Edits to a minibinder against perlucin-like isoform X1 from Mercenaria mercenaria

The starting design is a 65-residue minibinder of two helices that lies against a long helix and neighbouring loops of the target, perlucin-like isoform X1 from the clam Mercenaria mercenaria. All structures and outcomes here are computed predictions, and none has been tested by experiment.

Target sequence: MTVLRLAVVLLYFCYCVGQEQQCSRYHYEEQILAKVVKLEHRLELLEARNNIGGQTDNSLCPDTWIRFRGSCYLFPRGDVNFSAAEYFCVQHGSHLVHVESKSENNFLKNHMRDMKESNYWIGLTDTDVEGTWGWSGTGTYALFTDWSSHSPNNHGGNQHCVFMQFAHNFEWNDMSCDTKYRAICERNLLS

Starting design: SDAEKIERASILMKQLRETVGEYFRVAHLFDKSKDGEERAALQARMLELMARIDYLIQEISQALN

Computed backbone of the complex, before any changes:
């Protein structure tokens, strides 16, 4: 059964059950997701036309941090488990990176390709609700993802943290939170 | 200038994605809740988030014009 046929069946089920409020909510939710995608695409096209990739005022970031759009990023050295990575970022007024767009994902990948061959934690987990991926610190659900083929698979039933995997062009994979990888810290611009 | 528009739209897009992500998190909690007072509070939060989402969409659209 195709995804389109499943979606049609779900819509008819809502009408058949008489859940007008629920069906109206699904319609709203589909609309806002479509609008987010369209606005992101418009922004990407405008950036491309103006050749504005990576040309930003870095003085709004602390020394050694790299600016991309409205955020500053730090790539500390050393492999640590997820909790230690998160703690380190918090101690620097930041959080483990929230990769929220294709443009941000590509920026990070390009920067990491210029660095040593390493795997990197990102701030994504499913510890609150298994199979539902939320950003650490806020718990907000991830709208953008870049999962590697066949991921996430929760191999062994203990893979609740997410990393960008060097061997797979920094595509995302789930892993045990006890594994040691490098961190990527993200913070807002200096005010 | 176009650079200023792009910078503003980028900041607003980050806020929009975060707000939409929060909306879906709260909606999930609402669907799981069985307590009437909790459900009412979660629904009120969802409506607040919907208003913020609509505002952010309008602001980004204007910034990109």
């Amino acid at each position: 059964m195709t995804v389109l046929r499943l979606a049609v069946v779900l819509l008819y089920f809502c009408y058949c059950v008489g859940q007008e409020q629920q069906c109206s909510r699904y319609h709203y939710e589909e609309q806002i997701l479509a609008k987010v995608v369209k606005l992101e695409h418009r922004l990407e096209l405008l950036e491309a036309r103006n050749n504005i990739g990576g040309q930003t005022d870095n003085s709004l970031c602390p020394d050694t941090w790299i600016r991309f759009r409205g955020s500053c990023y730090l790539f500390p050295r050393g492999d640590v488990n997820f909790s230690a990575a998160e703690y380190f970022c918090v101690q620097h007024g930041s959080h483990l990176v929230h990769v929220e767009s294709k443009s941000e994902n590509n920026f990070l990948k390009n920067h990491m390709r210029d660095m040593k061959e390493s795997n990197y934690w990102i701030g994504l987990t499913d510890t609150d609700v298994e199979g539902t991926w939320g950003w650490s610190g806020t718990g907000t659900y991830a709208l953008f993802t870049d999962w590697s083929s066949h991921s996430p698979n929760n191999h062994g039933g203990n893979q609740h943290c997410v990393f960008m995997q060097f061997a797979h062009n920094f595509e995302w994979n789930d892993m045990s939170c006890d594994t040691k990888y490098r961190a990527i810290c993200e913070r807002n611009l200096l005010s | 200038s176009d650079a200023e528009k792009i910078e503003r739209a980028s900041i607003l897009m980050k806020q929009l994605r975060e707000t939409v992500g929060e909306y879906f998190r709260v909606a999930h909690l609402f669907d799981k809740s069985k307590d009437g007072e909790e459900r009412a509070a979660l629904q009120a939060r969802m409506l607040e988030l919907m208003a913020r989402i609509d505002y952010l969409i309008q602001e980004i659209s204007q910034a990109l014009n």

The binder's first helix makes most of the contacts. Its I6, M13, L16, Y23 and F24 follow the target helix from N50 back to Y28, while its V20, G21, R25 and H28 meet the target loops around Y141 and L143. Binder E7 forms a salt bridge with target R67, binder K14 with target E100 and E186, and binder R17 with target E40. From the second helix, M50, I53, I57, I60 and L64 cover target Y28, I32, K35, L39, R42 and L43. Each round edits the current lead, the best binder so far, and is compared with it.

Round 1. D2E/G21R leaves predicted binding essentially unchanged. In the first helix, G21 makes a backbone hydrogen bond with target Y141, whereas R21 forms a salt bridge with target E100 and rests on T140. At the binder's N-terminus, E2 only grazes target N50, which D2 lies against. Gains and losses may offset each other, and the starting design remains the current lead.

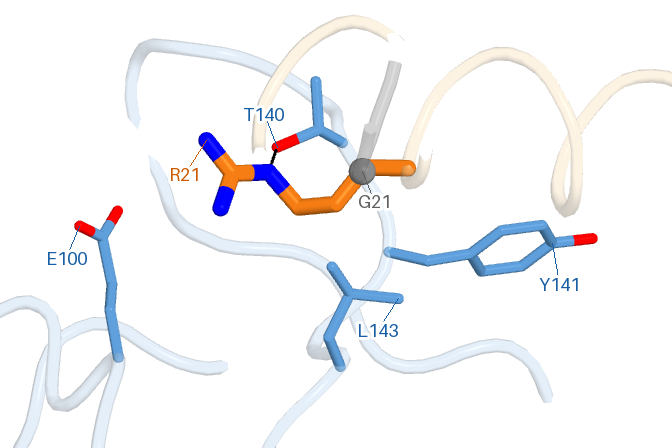
G21R beside target E100, T140, Y141 and L143, with the old side chain in gray, the new one in orange and the target's residues in blue. Throughout, dashed lines are the polar contacts of just the one model drawn; the discussion ignores those that don't recur across predictions.

Round 2. R17N ranks better and becomes the current lead. Midway along the first helix, R17 has a salt bridge to target E40 and a hydrogen bond to the backbone of target E100. The shorter, neutral asparagine gives up both and simply lies against E100. Elsewhere, binder D2 pairs with target R49, and binder M13 reaches target V36. One possible reading is that confining a long, charged side chain here costs more than its polar bonds return.

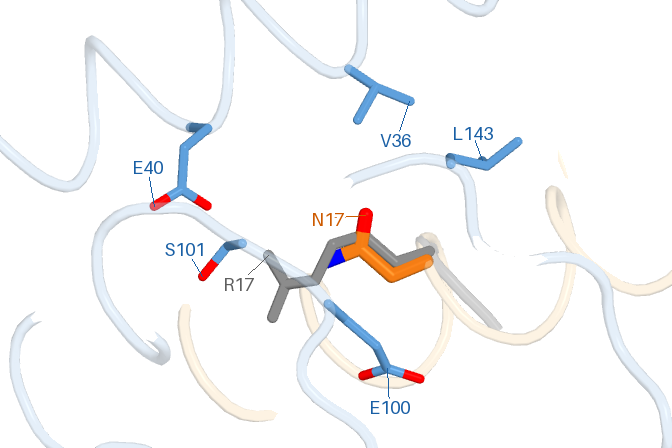
R17N with target V36, E40, E100, S101 and L143.

Round 3. N17K/R25K is predicted to be deleterious and is dropped. Lysine at 17 restores the salt bridge to target E40 and the bond to the E100 backbone, and also touches target V36 and L143. Binder K25 hydrogen bonds to the backbone of target T138 and stays on G139 and Y141, but lacks the arginine's contact with T140. Binder F24 also loses target L143. The result fits a penalty for positive charge at 17, although either edit could be responsible.

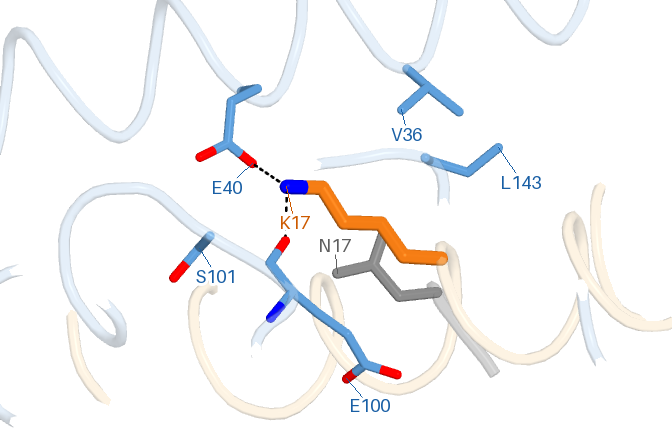
N17K with target V36, E40, E100, S101 and L143.

Round 4. K5E is predicted to be neutral, so the current lead stays. Near the start of the first helix, K5 only brushes target L46, and E5 has no lasting contact with the target. Nearby, binder D2 loses its contacts with target R49 and N50, while binder S10 and L64 pick up target L43 and L46. This edge of the interface appears to tolerate either charge.

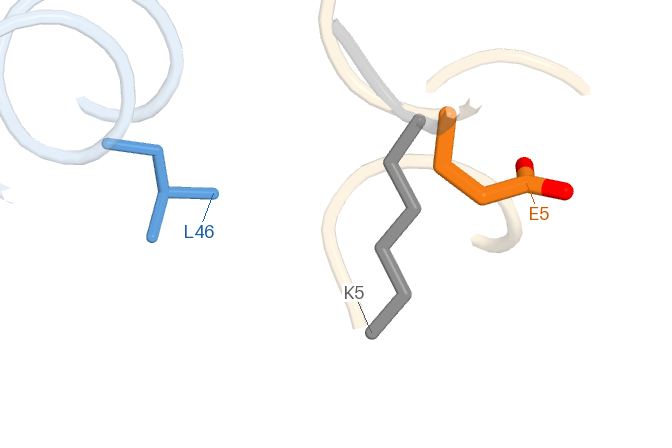
K5E near target L46.

Round 5. With D2L/K14E, the design is expected to be a much weaker binder, and neither edit is kept. In the first helix, K14 bridges target E100 and E186. E14 finds a hydrogen bond to target S71 but places a negative charge beside both glutamates. Binder L2 retains contact with target N50, without the aspartate's hydrogen bond to it, salt bridge to R49 or contact with L46. Repulsion at 14 is the likelier cause, since D2 loses its polar bonds in round 4 at no apparent cost, but the two edits are not tested separately.

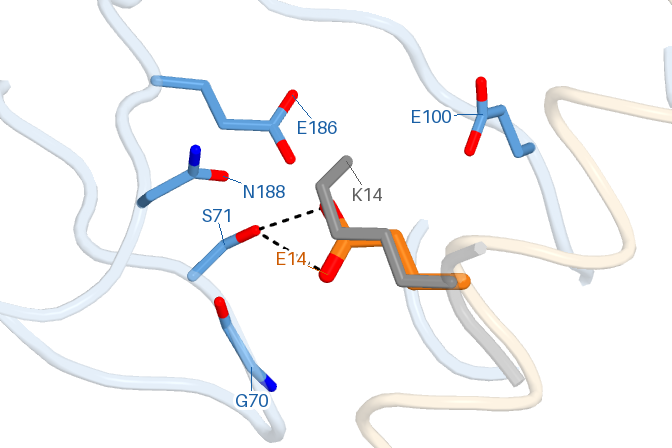
K14E with target S71, E100 and E186.

Round 6. F30I/I53V ranks about level with the current lead and is not adopted. Binder F30, late in the first helix, scarcely reaches target R25, and I30 has no stable contact. In the second helix, V53 sits on target I32 just as isoleucine does. A slightly smaller branched side chain seems sufficient to cover this hydrophobic spot.

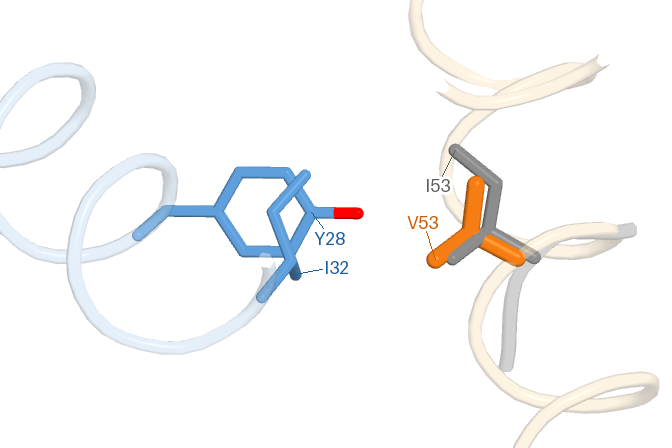
I53V with target Y28 and I32.

Round 7. N17Y improves predicted binding and is carried forward as the current lead. Where asparagine lies only against target E100, tyrosine contacts V36, E100 and S101 and hydrogen bonds to E40. Binder K14 also settles against target E100, while binder M13 leaves target V36. Tyrosine plausibly suits this partly greasy, partly acidic site because its ring fills the space between helix and loop, and its hydroxyl can engage the glutamate without bringing in a charge.

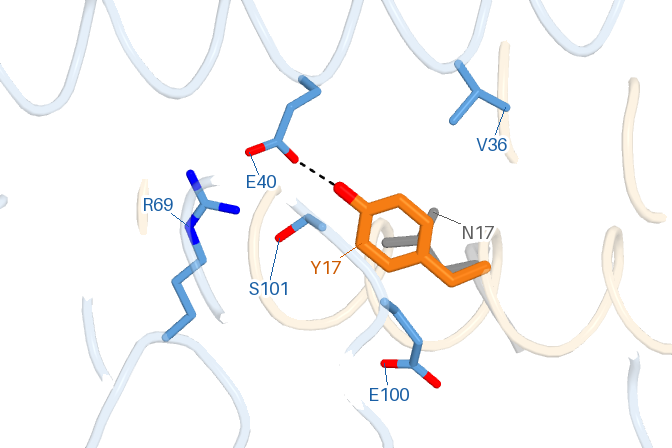
N17Y with target V36, E40, R69, E100 and S101.

Round 8. Y17K ranks far worse, and the tyrosine stays. Lysine keeps the contacts with target V36 and E100, exchanges S101 for L143, and forms both the salt bridge to E40 and the bond to the E100 backbone. Binder F24 again loses target L143, and binder D2 loses some of its contacts. These bonds look favourable and do not by themselves explain the drop. Together with rounds 2 and 3, however, this single edit suggests that a long cation fits position 17 poorly, perhaps because it must shed water and give up flexibility.

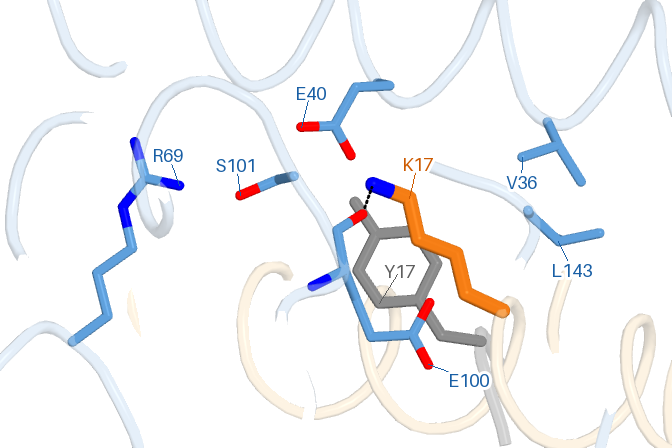
Y17K with target V36, E40, E100, S101 and L143.

Round 9. Q43E makes no appreciable difference to predicted binding and is set aside. Early in the second helix, Q43 has no consistent partner. E43 touches target F13, and binder L47 meets target V8 and Y12. These residues belong to the target's hydrophobic N-terminal stretch, outside the main site, and contact with them brings no evident benefit.

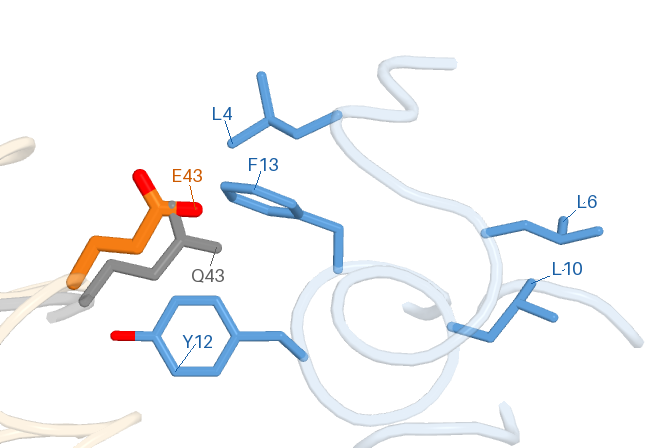
Q43E with target L4, L6, L10, Y12 and F13.

Round 10. S61D is predicted to be neutral and is not retained. Near the end of the second helix, S61 hydrogen bonds to target R42. Aspartate keeps the backbone bond and replaces the other with a salt bridge. The charges are complementary, but an ion pair at the rim of an interface competes with water, which may be why it adds so little.

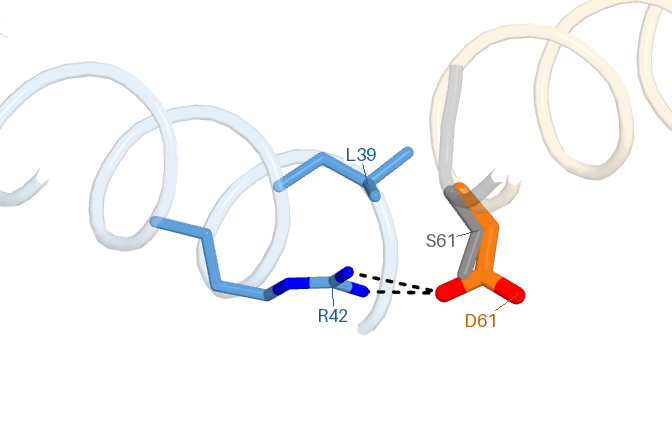
S61D with target L39 and R42.

Round 11. After E22S, the design ranks about the same, and the current lead is unchanged. In the first helix, E22 rests on target T140, which the shorter serine hardly reaches. Binder R25 gains a hydrogen bond to the backbone of target G139. Either the T140 contact is worth little or the new bond makes up for it.

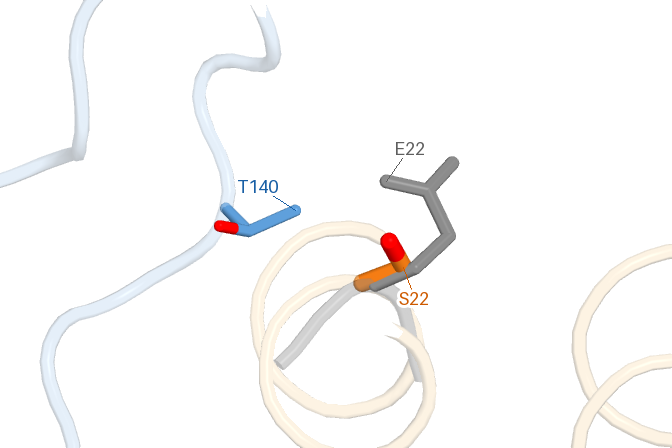
E22S near target T140.

Round 12. Predicted binding is unchanged by V20L, which is not taken forward. In the first helix, V20 contacts target L143, and leucine extends to I32 and V36 as well. Binder M13, Y23 and R25, however, lose their contacts with target L39, Y28 and G139, respectively, while a few new ones form elsewhere. The hydrophobic pocket accepts the larger side chain, but the edit seems to redistribute packing more than improve it.

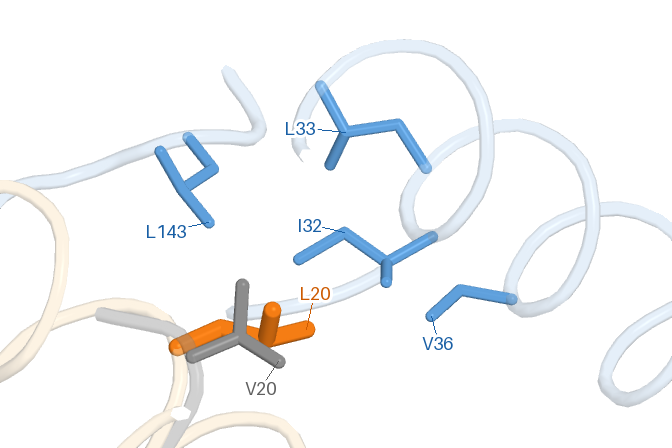
V20L with target I32, L33, V36 and L143.

Round 13. H28R/M50Q ranks alongside the current lead without replacing it. Late in the first helix, H28 lies on target Y141, whereas R28 hydrogen bonds to target T132. Binder R25 also shifts from target Y141 to T140. In the second helix, Q50 lies against target Y28 as methionine does. Both positions appear able to take a long polar side chain, at least in this combination.

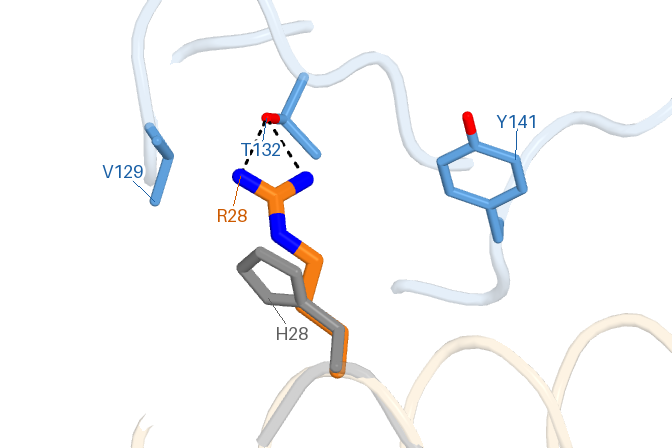
H28R with target V129, T132 and Y141.

Round 14. With S10F/V20I, the design is expected to be a stronger binder, and it becomes the current lead. In the first helix, S10 touches only target R69, while phenylalanine spans L43, E47 and R69. I20 keeps target L143 and adds I32. Binder A9 and M13 also close onto target L43, and binder K14 gains a salt bridge to target E104, although binder D2 loses contacts with target L46, R49 and N50. Both edits add nonpolar bulk against hydrophobic target residues, which may explain the gain, but their separate shares are unknown.

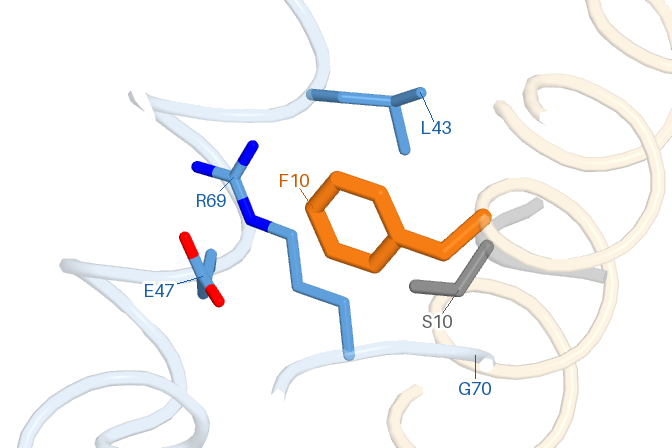
S10F with target L43, E47, R69 and G70.

Round 15. F24L is predicted to be neutral, and the phenylalanine is retained. In the first helix, F24 covers target E29, L33 and L143. Leucine keeps E29 and trades the other two for Y141, while binder Y23 loses its hydrogen bond to target E29. An aromatic ring does not seem essential here when another sizeable hydrophobic group takes its place.

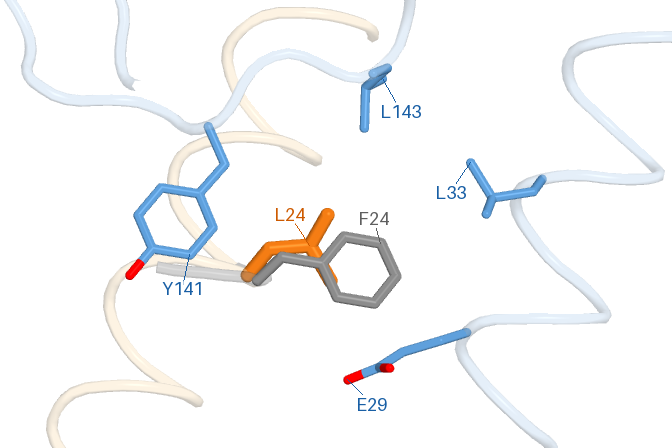
F24L with target E29, L33, Y141 and L143.

Round 16. E18T leaves the ranking about where it is and is not kept. In the first helix, E18 has only marginal contact with target T138 and T140, and threonine is similarly distant from E100 and T140. Neither side chain really engages these loops, which probably explains why removing the charge matters little.

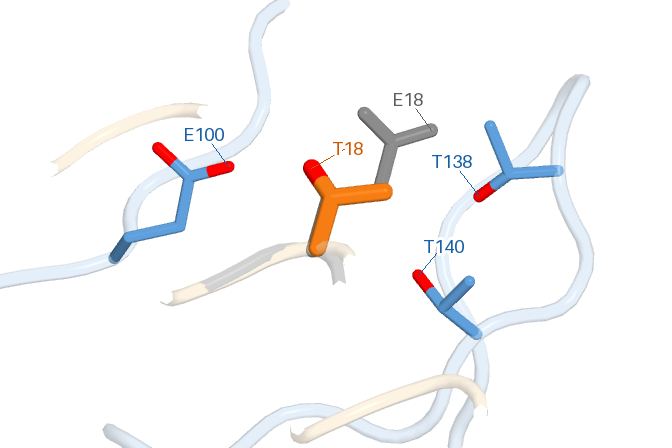
E18T with target E100, T138 and T140.

Round 17. S61G has no appreciable effect on predicted binding, so the serine stays. In the current lead, S61 only skims target L39 and R42, and glycine does the same. Together with the aspartate result, this suggests that the side chain at this end of the second helix contributes little.

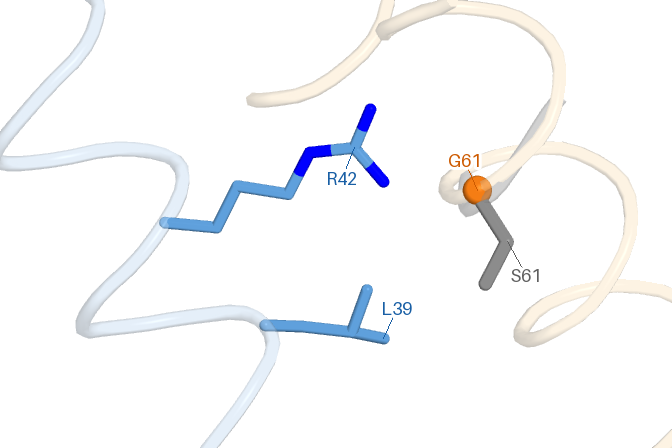
S61G with target L39 and R42.

The best design overall is the one from round 14, which carries S10F/R17Y/V20I relative to the start. It ranks far better than the starting design, and its interface is predicted with confidence.

Final design: SDAEKIERAFILMKQLYETIGEYFRVAHLFDKSKDGEERAALQARMLELMARIDYLIQEISQALN

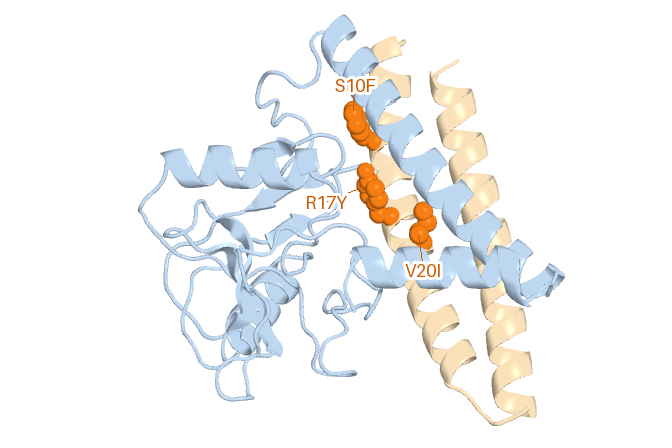
The whole final complex, with the target in pale blue, the binder in pale orange and the side chains that differ from the start as orange spheres.

The predictions favor a binder that covers the hydrophobic face of the target's long helix, from I32 to L46, and reaches across to the loops around E100 and L143. The clearest preference is at binder position 17, where tyrosine, lying on target V36 and E100 and hydrogen bonding to E40, ranks best of the residues tried. Phenylalanine at 10, over target L43 and R69, and isoleucine at 20, between target I32 and L143, are favored as a pair. Lysine at 14 appears worth keeping for the acidic cluster of target E100, E104 and E186. Binder I6, M13, L16, I57, I60 and L64 supply further hydrophobic contact but are never varied, and positions 24 and 53 tolerate a smaller hydrophobic residue.

The predictions argue against lysine or arginine at 17, despite the salt bridge on offer, and probably against an acidic residue at 14. Edits at the peripheral binder positions 5, 18, 22, 43 and 61 change little, even when they add a contact or an ion pair. On this target, the predicted gains come with uncharged side chains that suit the centre of the interface.